# A nanobody at the pocket of a bacterial avidin family protein

The starting design was a nanobody of 124 residues, which sat with its long CDR3 loop reaching into a hydrophobic pocket of its target, an avidin family protein from bacteria. All structures and binding changes described here were computed by a model, and none was measured.

Target sequence: MWVGTWHNQYGSRLTITDESDHRIQGSFRTALGDSAFAGEEAEISGIHQGECITFNFSTSSATGESICSFTGLLREGKLQTLWHVVSDSAVKPPAPGEQAQLMKLPWAHAVLTNADTFTRDS

Starting nanobody: EVQLLESGGGEVQPGGSLRLSCAASGFTVSTHRVSWYRQAPGKQREWVSYIDKSGDTEYAESVKGRFTISRDNAKNTLYLQMSSLRAEDTAVYYCAKLRSSVLNMLLAEEDFVWGQGTLVTVKP

This is the structural model for those sequences.
Amino acid sequence: MWVGTWHNQYGSRLTITDESDHRIQGSFRTALGDSAFAGEEAEISGIHQGECITFNFSTSSATGESICSFTGLLREGKLQTLWHVVSDSAVKPPAPGEQAQLMKLPWAHAVLTNADTFTRDS
Amino acid sequence: EVQLLESGGGEVQPGGSLRLSCAASGFTVSTHRVSWYRQAPGKQREWVSYIDKSGDTEYAESVKGRFTISRDNAKNTLYLQMSSLRAEDTAVYYCAKLRSSVLNMLLAEEDFVWGQGTLVTVKP
């Protein structure tokens, strides 16, 4: 049972709205209340099988483009995940009088990996 | 330099109350989201509550109705009023603020400035 609202250990919100046909649909809202991402919800999609789940979202903004993916397991009421963010580019700070320039990231700087644990709201 | 210093922890009986304080320096609490987290022995640190710059608050389900986050802008201090305390609330409590250089929607421990923590023990 996946449909509902979840929060991770930082306060980010995962909302799953549909789990039919082994699919996942919903949204993710970051706990980043003080940034350009504040208030943004990213559409998620993914799949589930048994108590296993995966879902992802993408971001596209002036600060760059990325894909964020999660693979997780539900145990003892907690959704334990590993996630990866891969970023295509990042914004180079512009010199005065210049437009911001996106610069491609080398592989060594393109991928972040970490773990999130989500707990279901009542 | 941003610094956060928690205080007010101690031992308390079940059902009791305690007020935690977090003195902030190097930034203004009223213009940022500031948060409380806790870490029980052997467990992952978990979010407890935040208050936004607008004054809007949110709480983890496990503490909703029992804990109240607030701030005193004149003292640049964040508070957590805890009531109806239970054994499961035993933890080190931390206040935290996001660093200004966070670059994506996903978070890690290094994206935060953390305080040193204050221990709350709820007796059995």
């Amino acid at each position: 049972m996946w449909v509902g609202t979840w929060h991770n250990q930082y306060g980010s919100r995962l909302t799953i709205t549909d789990e039919s046909d082994h699919r996942i649909q919903g949204s993710f809202r970051t706990a980043l209340g003080d940034s350009a991402f504040a208030g943004e919800e990213a559409e998620i999609s993914g799949i589930h099988q048994g108590e296993c789940i995966t879902f992802n979202f993408s971001t596209s903004s002036a600060t760059g483009e990325s894909i964020c993916s999660f693979t997780g397991l539900l145990r003892e009421g907690k959704l334990q995940t590993l996630w990866h963010v891969v970023s295509d580019s990042a914004v180079k700070p512009p010199a005065p009088g210049e437009q911001a320039q996106l610069m491609k990231l080398p592989w060594a700087h393109a991928v972040l990996t970490n773990a999130d644990t989500f707990t279901r709201d009542s | 330099e941003v610094q956060l210093l928690e205080s007010g922890g101690g031992e308390v009986q079940p059902g009791g109350s305690l007020r935690l304080s977090c003195a902030a320096s190097g930034f203004t609490v009223s213009t940022h989201r500031v948060s409380w987290y806790r870490q029980a022995p052997g467990k992952q640190r978990e979010w407890v509550s935040y208050i936004d710059k607008s004054g809007d608050t949110e709480y983890a389900e496990s503490v909703k109705g029992r804990f109240t986050i607030s701030r005193d802008n004149a003292k640049n201090t964040l508070y957590l009023q805890m009531s109806s305390l239970r054994a499961e609330d035993t933890a080190v409590y931390y206040c935290a603020k996001l660093r200004s250089s966070v670059l994506n929607m996903l978070l890690a421990e290094e994206d935060f400035v953390w305080g040193q923590g204050t221990l709350v023990t709820v007796k059995p």

Residues are numbered sequentially along each chain, without an antibody numbering scheme. At the tip of CDR3, Leu106 nestled among the target's Phe28, Phe57, Cys68, Phe70, Trp83 and Val85, with Met105 filling the space alongside. Leu98, Val102 and Leu107 gathered around the target's Leu32, while His32 and Arg33 of CDR1 met the same target loop. Framework residues Tyr37 and Trp47 joined the later part of CDR3 around the target's Tyr10.

Each round made one or two replacements in the working design, meaning the best so far, and was judged against it.

## The CDR3 tip and CDR2

In round 1, aspartate in place of Asn104 led to a predicted loss of affinity. This CDR3 asparagine had only grazed the target's Leu32, Phe37 and Leu112, and the variant could not be placed reliably. Aspartate is nearly the same size, so the likely cost was bringing a charge into greasy surroundings.

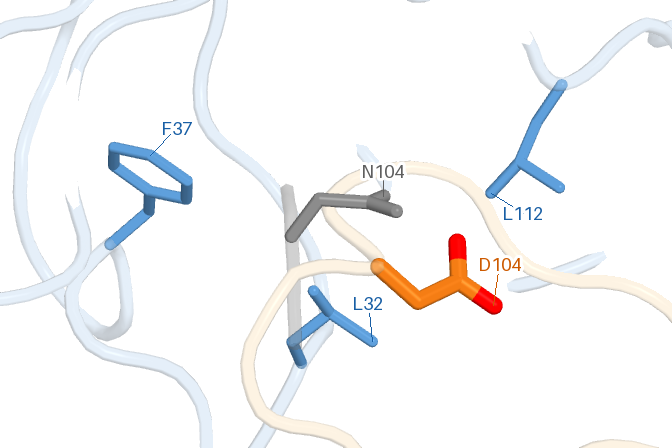
Aspartate (orange) in place of Asn104 (gray), with the target's Leu32, Phe37 and Leu112 in blue. Throughout, dashed lines are the polar contacts of just the one model drawn; only those that persist from model to model count as bonds in the text.

When round 2 introduced tyrosine in place of Leu106, what we saw was looser predicted binding. Leucine had fitted against the pocket's aromatic lining, whereas tyrosine left the binding geometry uncertain. Its rigid ring and polar hydroxyl may have been hard to accommodate. The starting design stayed.

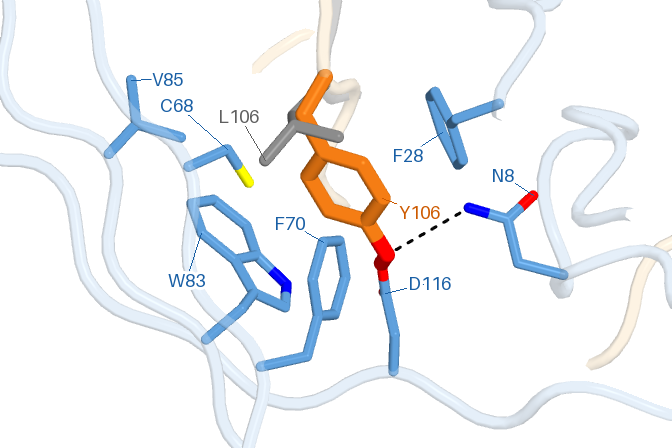
Tyrosine in place of Leu106, among target residues including Phe28, Phe70, Trp83 and Asp116.

With tryptophan in place of Tyr50 in round 3, predicted binding improved. Neither residue at this CDR2 position touched the target consistently, and elsewhere the nanobody's Glu61 lost its hydrogen bond to the target's Ser122. The contacts did not explain the gain. Trp50 became part of the working design.

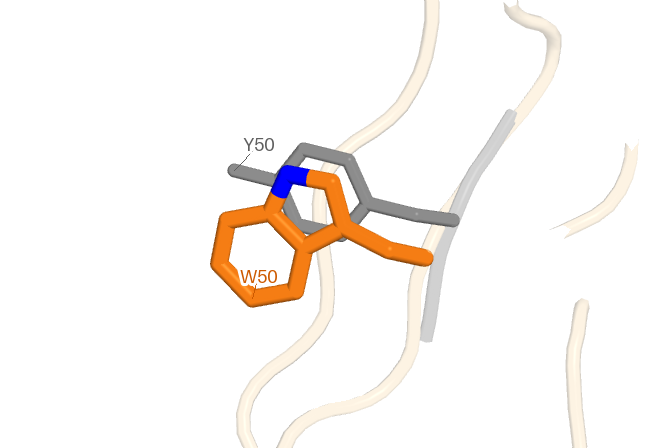
Tryptophan in place of Tyr50, with no target residue near enough to draw.

## The pocket and the loop beside it

Round 4 put glutamine in place of Arg33 and threonine in place of Leu106, and this form was predicted to perform far worse than the working design. Arg33 had hydrogen-bonded to the backbone of the target's Ala31, rested against Gly33 and used its own backbone to bond with Asp34. No dependable structure emerged. Glutamine has less reach, and threonine would put a small polar group in an oily pocket, so either could have hurt.

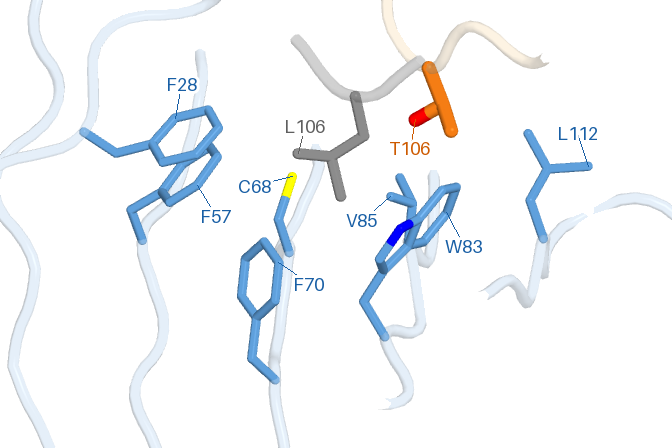
Threonine in place of Leu106, overlaid on the earlier design's pose near the target's Phe28, Phe57, Phe70 and Trp83.

Once round 5 set isoleucine in place of Leu106 and tryptophan in place of Leu107, the modelled interaction was severely undermined. Leu106 had filled the pocket while Leu107 lay between the target's Tyr10 and Leu32. The model could not settle on how the variant sat. Both new residues were hydrophobic, which suggested that shape and size mattered here as well as greasiness.

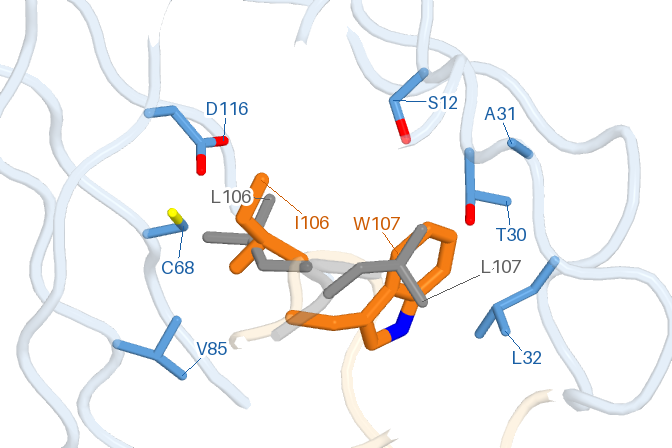
Isoleucine in place of Leu106 and tryptophan in place of Leu107, near the target's Thr30, Ala31, Leu32, Cys68 and Val85.

Round 6 tried tyrosine in place of Arg33 and valine in place of Leu98, and per the model, binding moved downward. Both original residues had held the same target loop, Arg33 through hydrogen bonds and Leu98 by leaning on the target's Leu32. The new contacts were too uncertain to read, though a stiff ring would probably struggle to copy arginine's bond to the backbone.

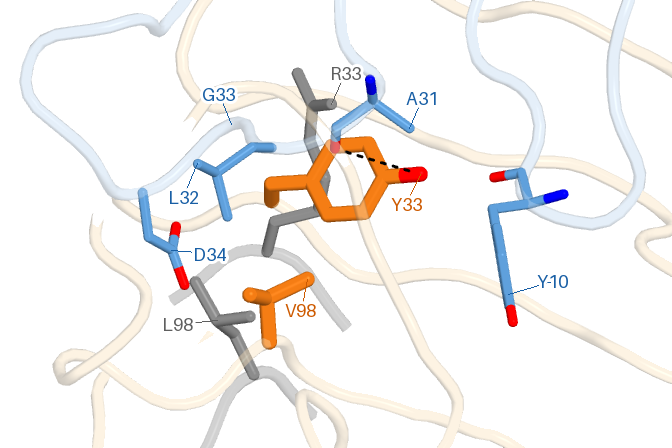
Tyrosine in place of Arg33 and valine in place of Leu98, beside the target's Tyr10 and Ala31 through Asp34.

In round 7, phenylalanine in place of Met105 and isoleucine in place of Leu106 gave a predicted drop in affinity. Phenylalanine kept methionine's target partners, including Phe28, Phe37 and Phe57, along with the backbone hydrogen bond to Thr30. Isoleucine likewise met the same pocket walls as leucine, although the nanobody's Asn104 lost contact with the target's Val85. Touching the same residues apparently did not mean fitting them equally well. The working design still carried only Trp50 as a change.

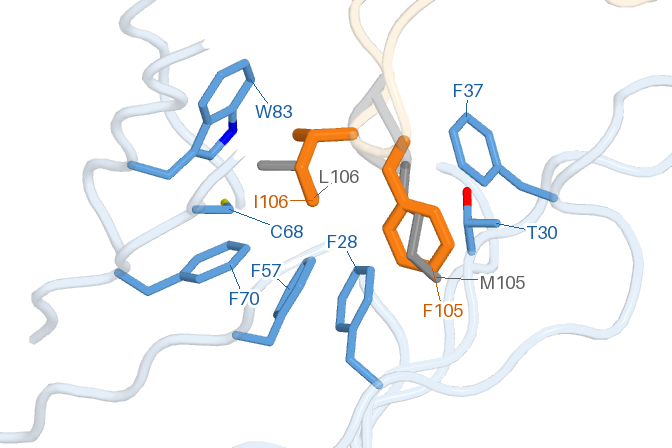
Phenylalanine in place of Met105 and isoleucine in place of Leu106, among the target's Phe28, Thr30, Phe37, Phe57 and Trp83.

## The flanks of CDR3 and their neighbours

When round 8 brought in phenylalanine in place of Ala108 and tyrosine in place of Glu109, the prediction was much looser binding. Ala108 had just brushed the target's Tyr10 and Asn114, and the backbone of Glu109 had hydrogen-bonded to that tyrosine. The variant had no trustworthy placement. Adjacent aromatic rings may have crowded this stretch or changed the loop's shape.

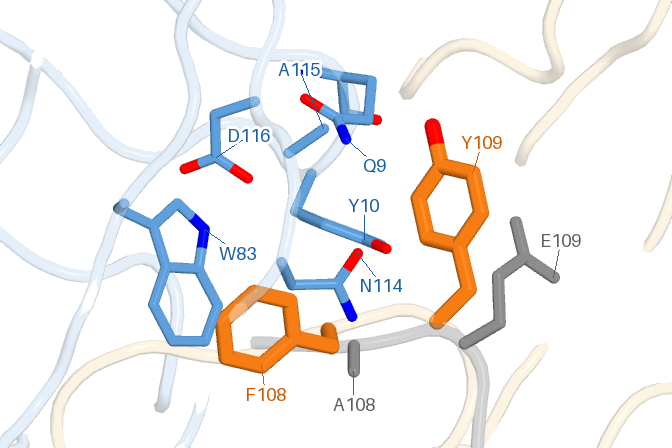
Phenylalanine in place of Ala108 and tyrosine in place of Glu109, overlaid on the earlier design's pose near the target's Gln9, Tyr10, Trp83 and Asn114.

With isoleucine in place of Arg33 and valine in place of Leu98 in round 9, predicted binding weakened. As in round 6, the hold on the target's loop from Ala31 to Asp34 gave way to an uncertain arrangement. Isoleucine's side chain cannot donate a hydrogen bond, a plausible cause, though its effect was not separated from the valine's.

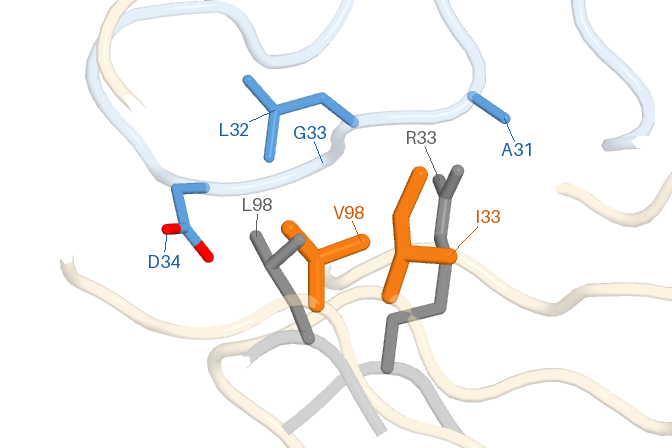
Isoleucine in place of Arg33 and valine in place of Leu98, beside the target's Ala31, Leu32, Gly33 and Asp34.

Round 10 paired valine in place of Leu98 with arginine in place of Ala108, and this form performed better against the target than the working design in the model. Valine still reached the target's Leu32. Where alanine had hardly touched anything, arginine lay against the target's Trp83, Leu112 and Asn114, although Asn104 again slipped off the target's Val85. The long side chain may have filled unused space, but neither replacement was tested alone. Both were carried forward, and valine's presence in an improved design made the loss of Arg33 the likelier problem in rounds 6 and 9.

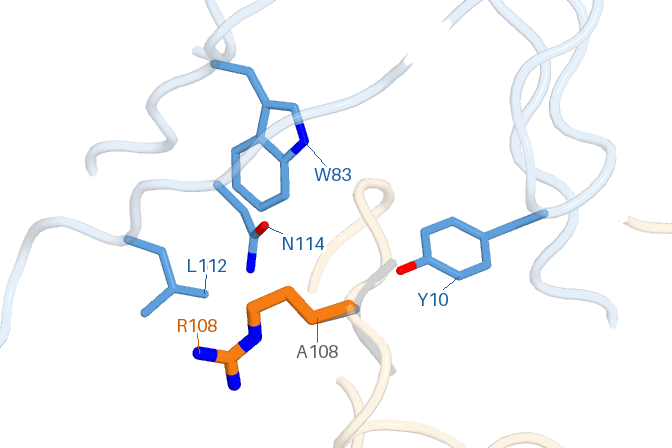
Arginine in place of Ala108, with the target's Tyr10, Trp83, Leu112 and Asn114.

Once round 11 placed proline in place of Leu106 and serine in place of Glu109, the computed interaction was badly weakened. Leucine's pocket contacts and the backbone bond from Glu109 to the target's Tyr10 could no longer be traced with confidence. Proline is shorter than leucine and restricts the backbone, so it may have distorted the tip, while serine's share remained unknown.

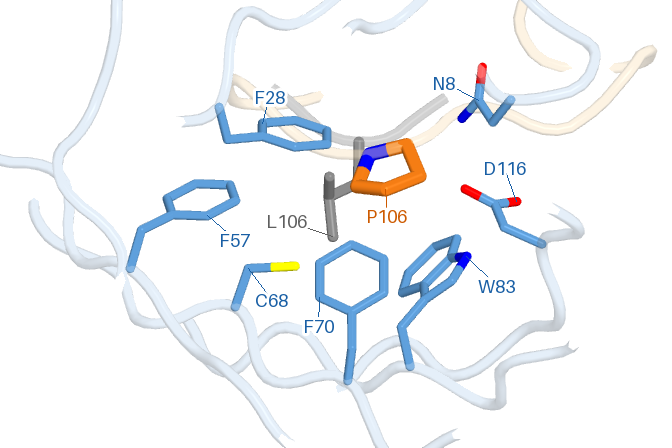
Proline in place of Leu106, among the target's Phe28, Phe57, Cys68, Phe70 and Trp83.

After round 12 put tyrosine in place of Val98 and glycine in place of Asn104, modelled binding fell below the working design's. Tyrosine still met the target's Leu32, while glycine kept only faint contact with the target's Leu32 and Phe37. Contacts changed along the loop: Leu103 gained the target's Leu112 and Met105 its Phe28, but Val102, Leu107 and Arg108 let go of the target's Leu32, Ala31 and Trp83, respectively. A bulkier base or a more flexible backbone could have unsettled CDR3.

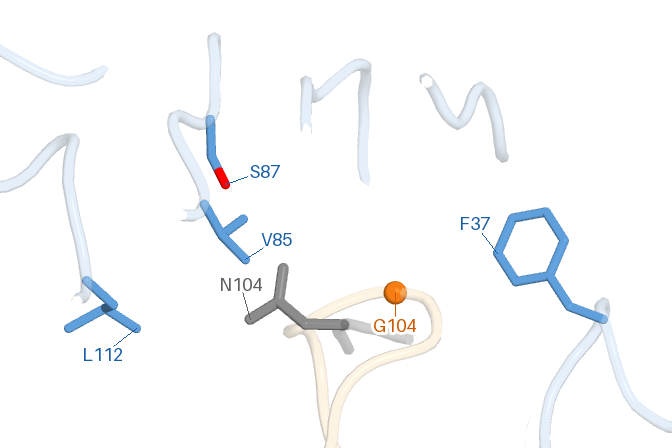
Glycine in place of Asn104, near the target's Phe37, Val85, Ser87 and Leu112.

In round 13, isoleucine in place of Leu106 and alanine in place of Arg108 produced a loss of predicted affinity. Isoleucine stayed in the pocket but missed the target's Phe28. Alanine gave up arginine's packing and merely skimmed the target's Tyr10 and Asn114. Either loss could have mattered, and the round 10 design stood.

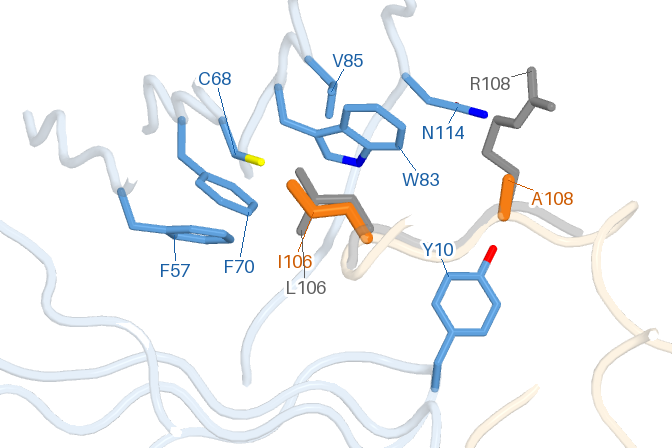
Isoleucine in place of Leu106 and alanine in place of Arg108, with the target's Tyr10, Phe57, Phe70, Trp83 and Asn114.

## CDR1 and the middle of CDR3

When round 14 introduced isoleucine in place of Arg33 and aspartate in place of Leu107, we saw far looser binding in the prediction. Leu107 had been tucked against the target's Tyr10, Ala31 and Leu32, and Arg33 had bonded to the backbone of that same Ala31. The model found no convincing arrangement. Burying a charge while removing a nearby hydrogen bond donor was probably costly.

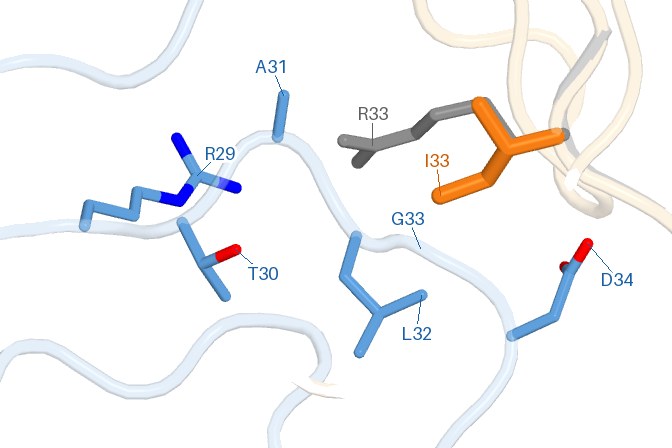
Isoleucine in place of Arg33, overlaid on the earlier design's pose beside the target's Arg29 through Asp34.

With lysine in place of both Leu103 and Arg108 in round 15, computed binding improved. Lys103, like the leucine before it, made only glancing contact with the target's Phe37 and Thr63. Lys108 kept the target's Leu112 but no longer pressed against Trp83 or Asn114, so the contacts did not account for the gain. A mostly exposed position 103 may simply have suited a charged residue. Both lysines entered the working design.

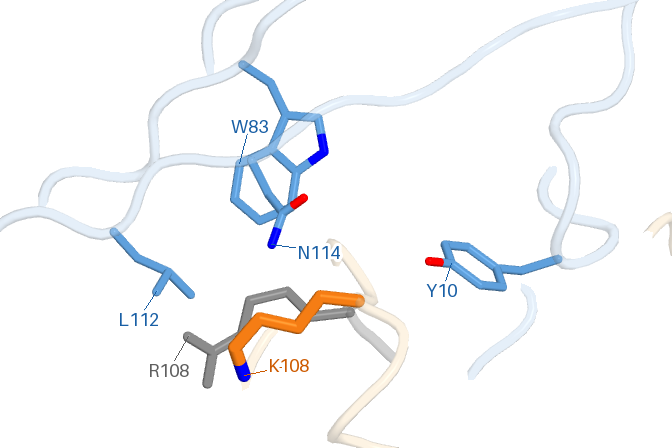
Lysine in place of Arg108, with the target's Tyr10, Trp83, Leu112 and Asn114.

Round 16 combined asparagine in place of Arg33 with tyrosine in place of Glu109, a form predicted to fare far worse than the working design. Asparagine still touched the target's Gly33 but lost the hydrogen bonds to Ala31 and Asp34, while Tyr109 kept the backbone bond to the target's Tyr10. The nanobody also shifted, breaking the hydrogen bond from Tyr37 to the target's Tyr10, the contact of Gln44 with the target's Gln9, and a salt bridge from Glu58 to the target's Arg29. The disruption thus reached well beyond the replaced residues.

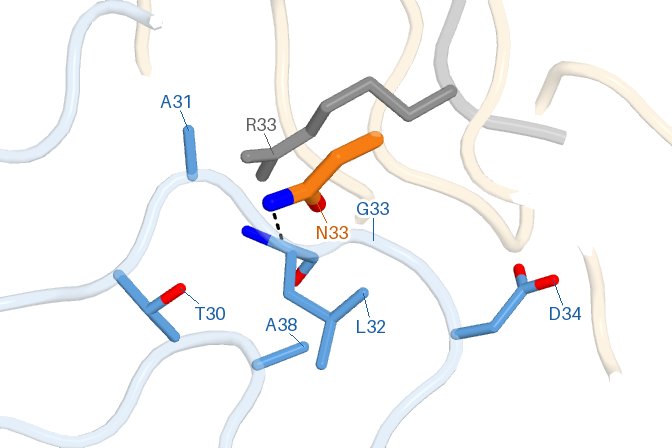
Asparagine in place of Arg33, beside the target's Thr30 through Asp34 and Ala38.

Once round 17 set proline in place of Leu106 on its own, the predicted interaction was undermined. Proline retained most of leucine's pocket partners but fell short of the target's Phe28, suggesting that its compact ring filled the cavity less well. Leu106 stayed.

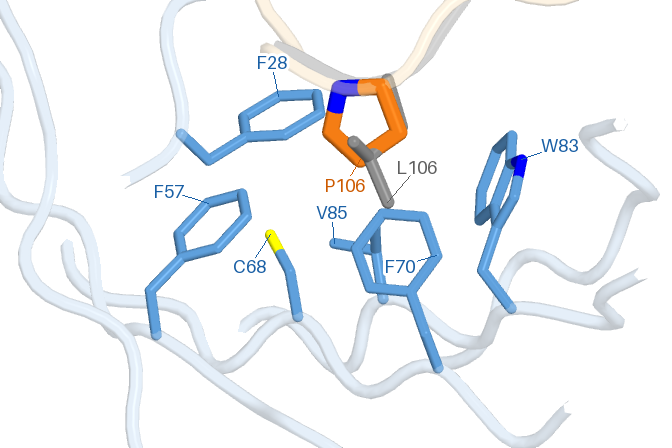
Proline in place of Leu106, among the target's Phe28, Phe57, Cys68, Phe70, Trp83 and Val85.

## The whole interface

The best design overall came from round 15, and differed from the start by Trp50, Val98, Lys103 and Lys108. It was predicted to bind far better than the starting nanobody, with a confidently modelled interface.

Final nanobody: EVQLLESGGGEVQPGGSLRLSCAASGFTVSTHRVSWYRQAPGKQREWVSWIDKSGDTEYAESVKGRFTISRDNAKNTLYLQMSSLRAEDTAVYYCAKVRSSVKNMLLKEEDFVWGQGTLVTVKP

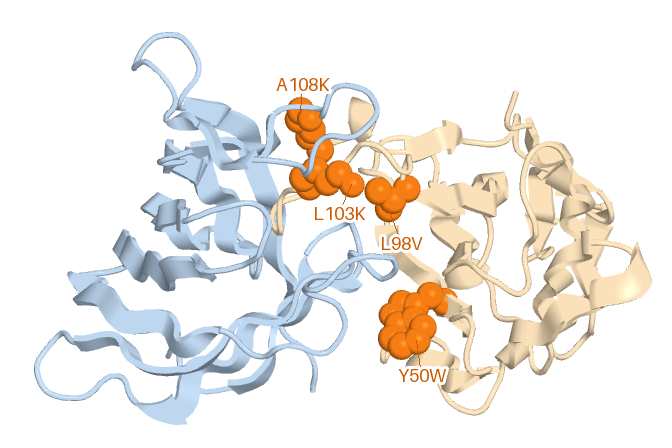
The whole final complex, with the target pale blue, the nanobody pale orange and the side chains that differ from the start as orange spheres.

The predictions favored a hydrophobic CDR3 tip of a particular shape: leucine at 106 in the aromatic pocket, flexible methionine at 105 beside it, and leucine at 107 between the target's Tyr10 and Leu32. They also favored arginine at 33, able to hydrogen-bond to the target's loop backbone. Every variant lacking Leu106 or Arg33 fared worse, although Arg33 was never replaced alone. The nanobody's Tyr37, Trp47, Phe112 and the backbone of Glu109 held the target's Tyr10, and Glu58 paired with the target's Arg29.

Around that core, the model preferred tryptophan at 50, for no visible reason, and combinations with compact valine at 98, lysine at 103 and a long, positively charged side chain at 108. It disfavored aspartate at 104 and tyrosine or proline at 106. On the less direct evidence of paired replacements, it also argued against threonine or isoleucine at 106, a bulky or acidic residue at 107, glycine at 104, and aromatic rings at 98, 105, 108 or 109.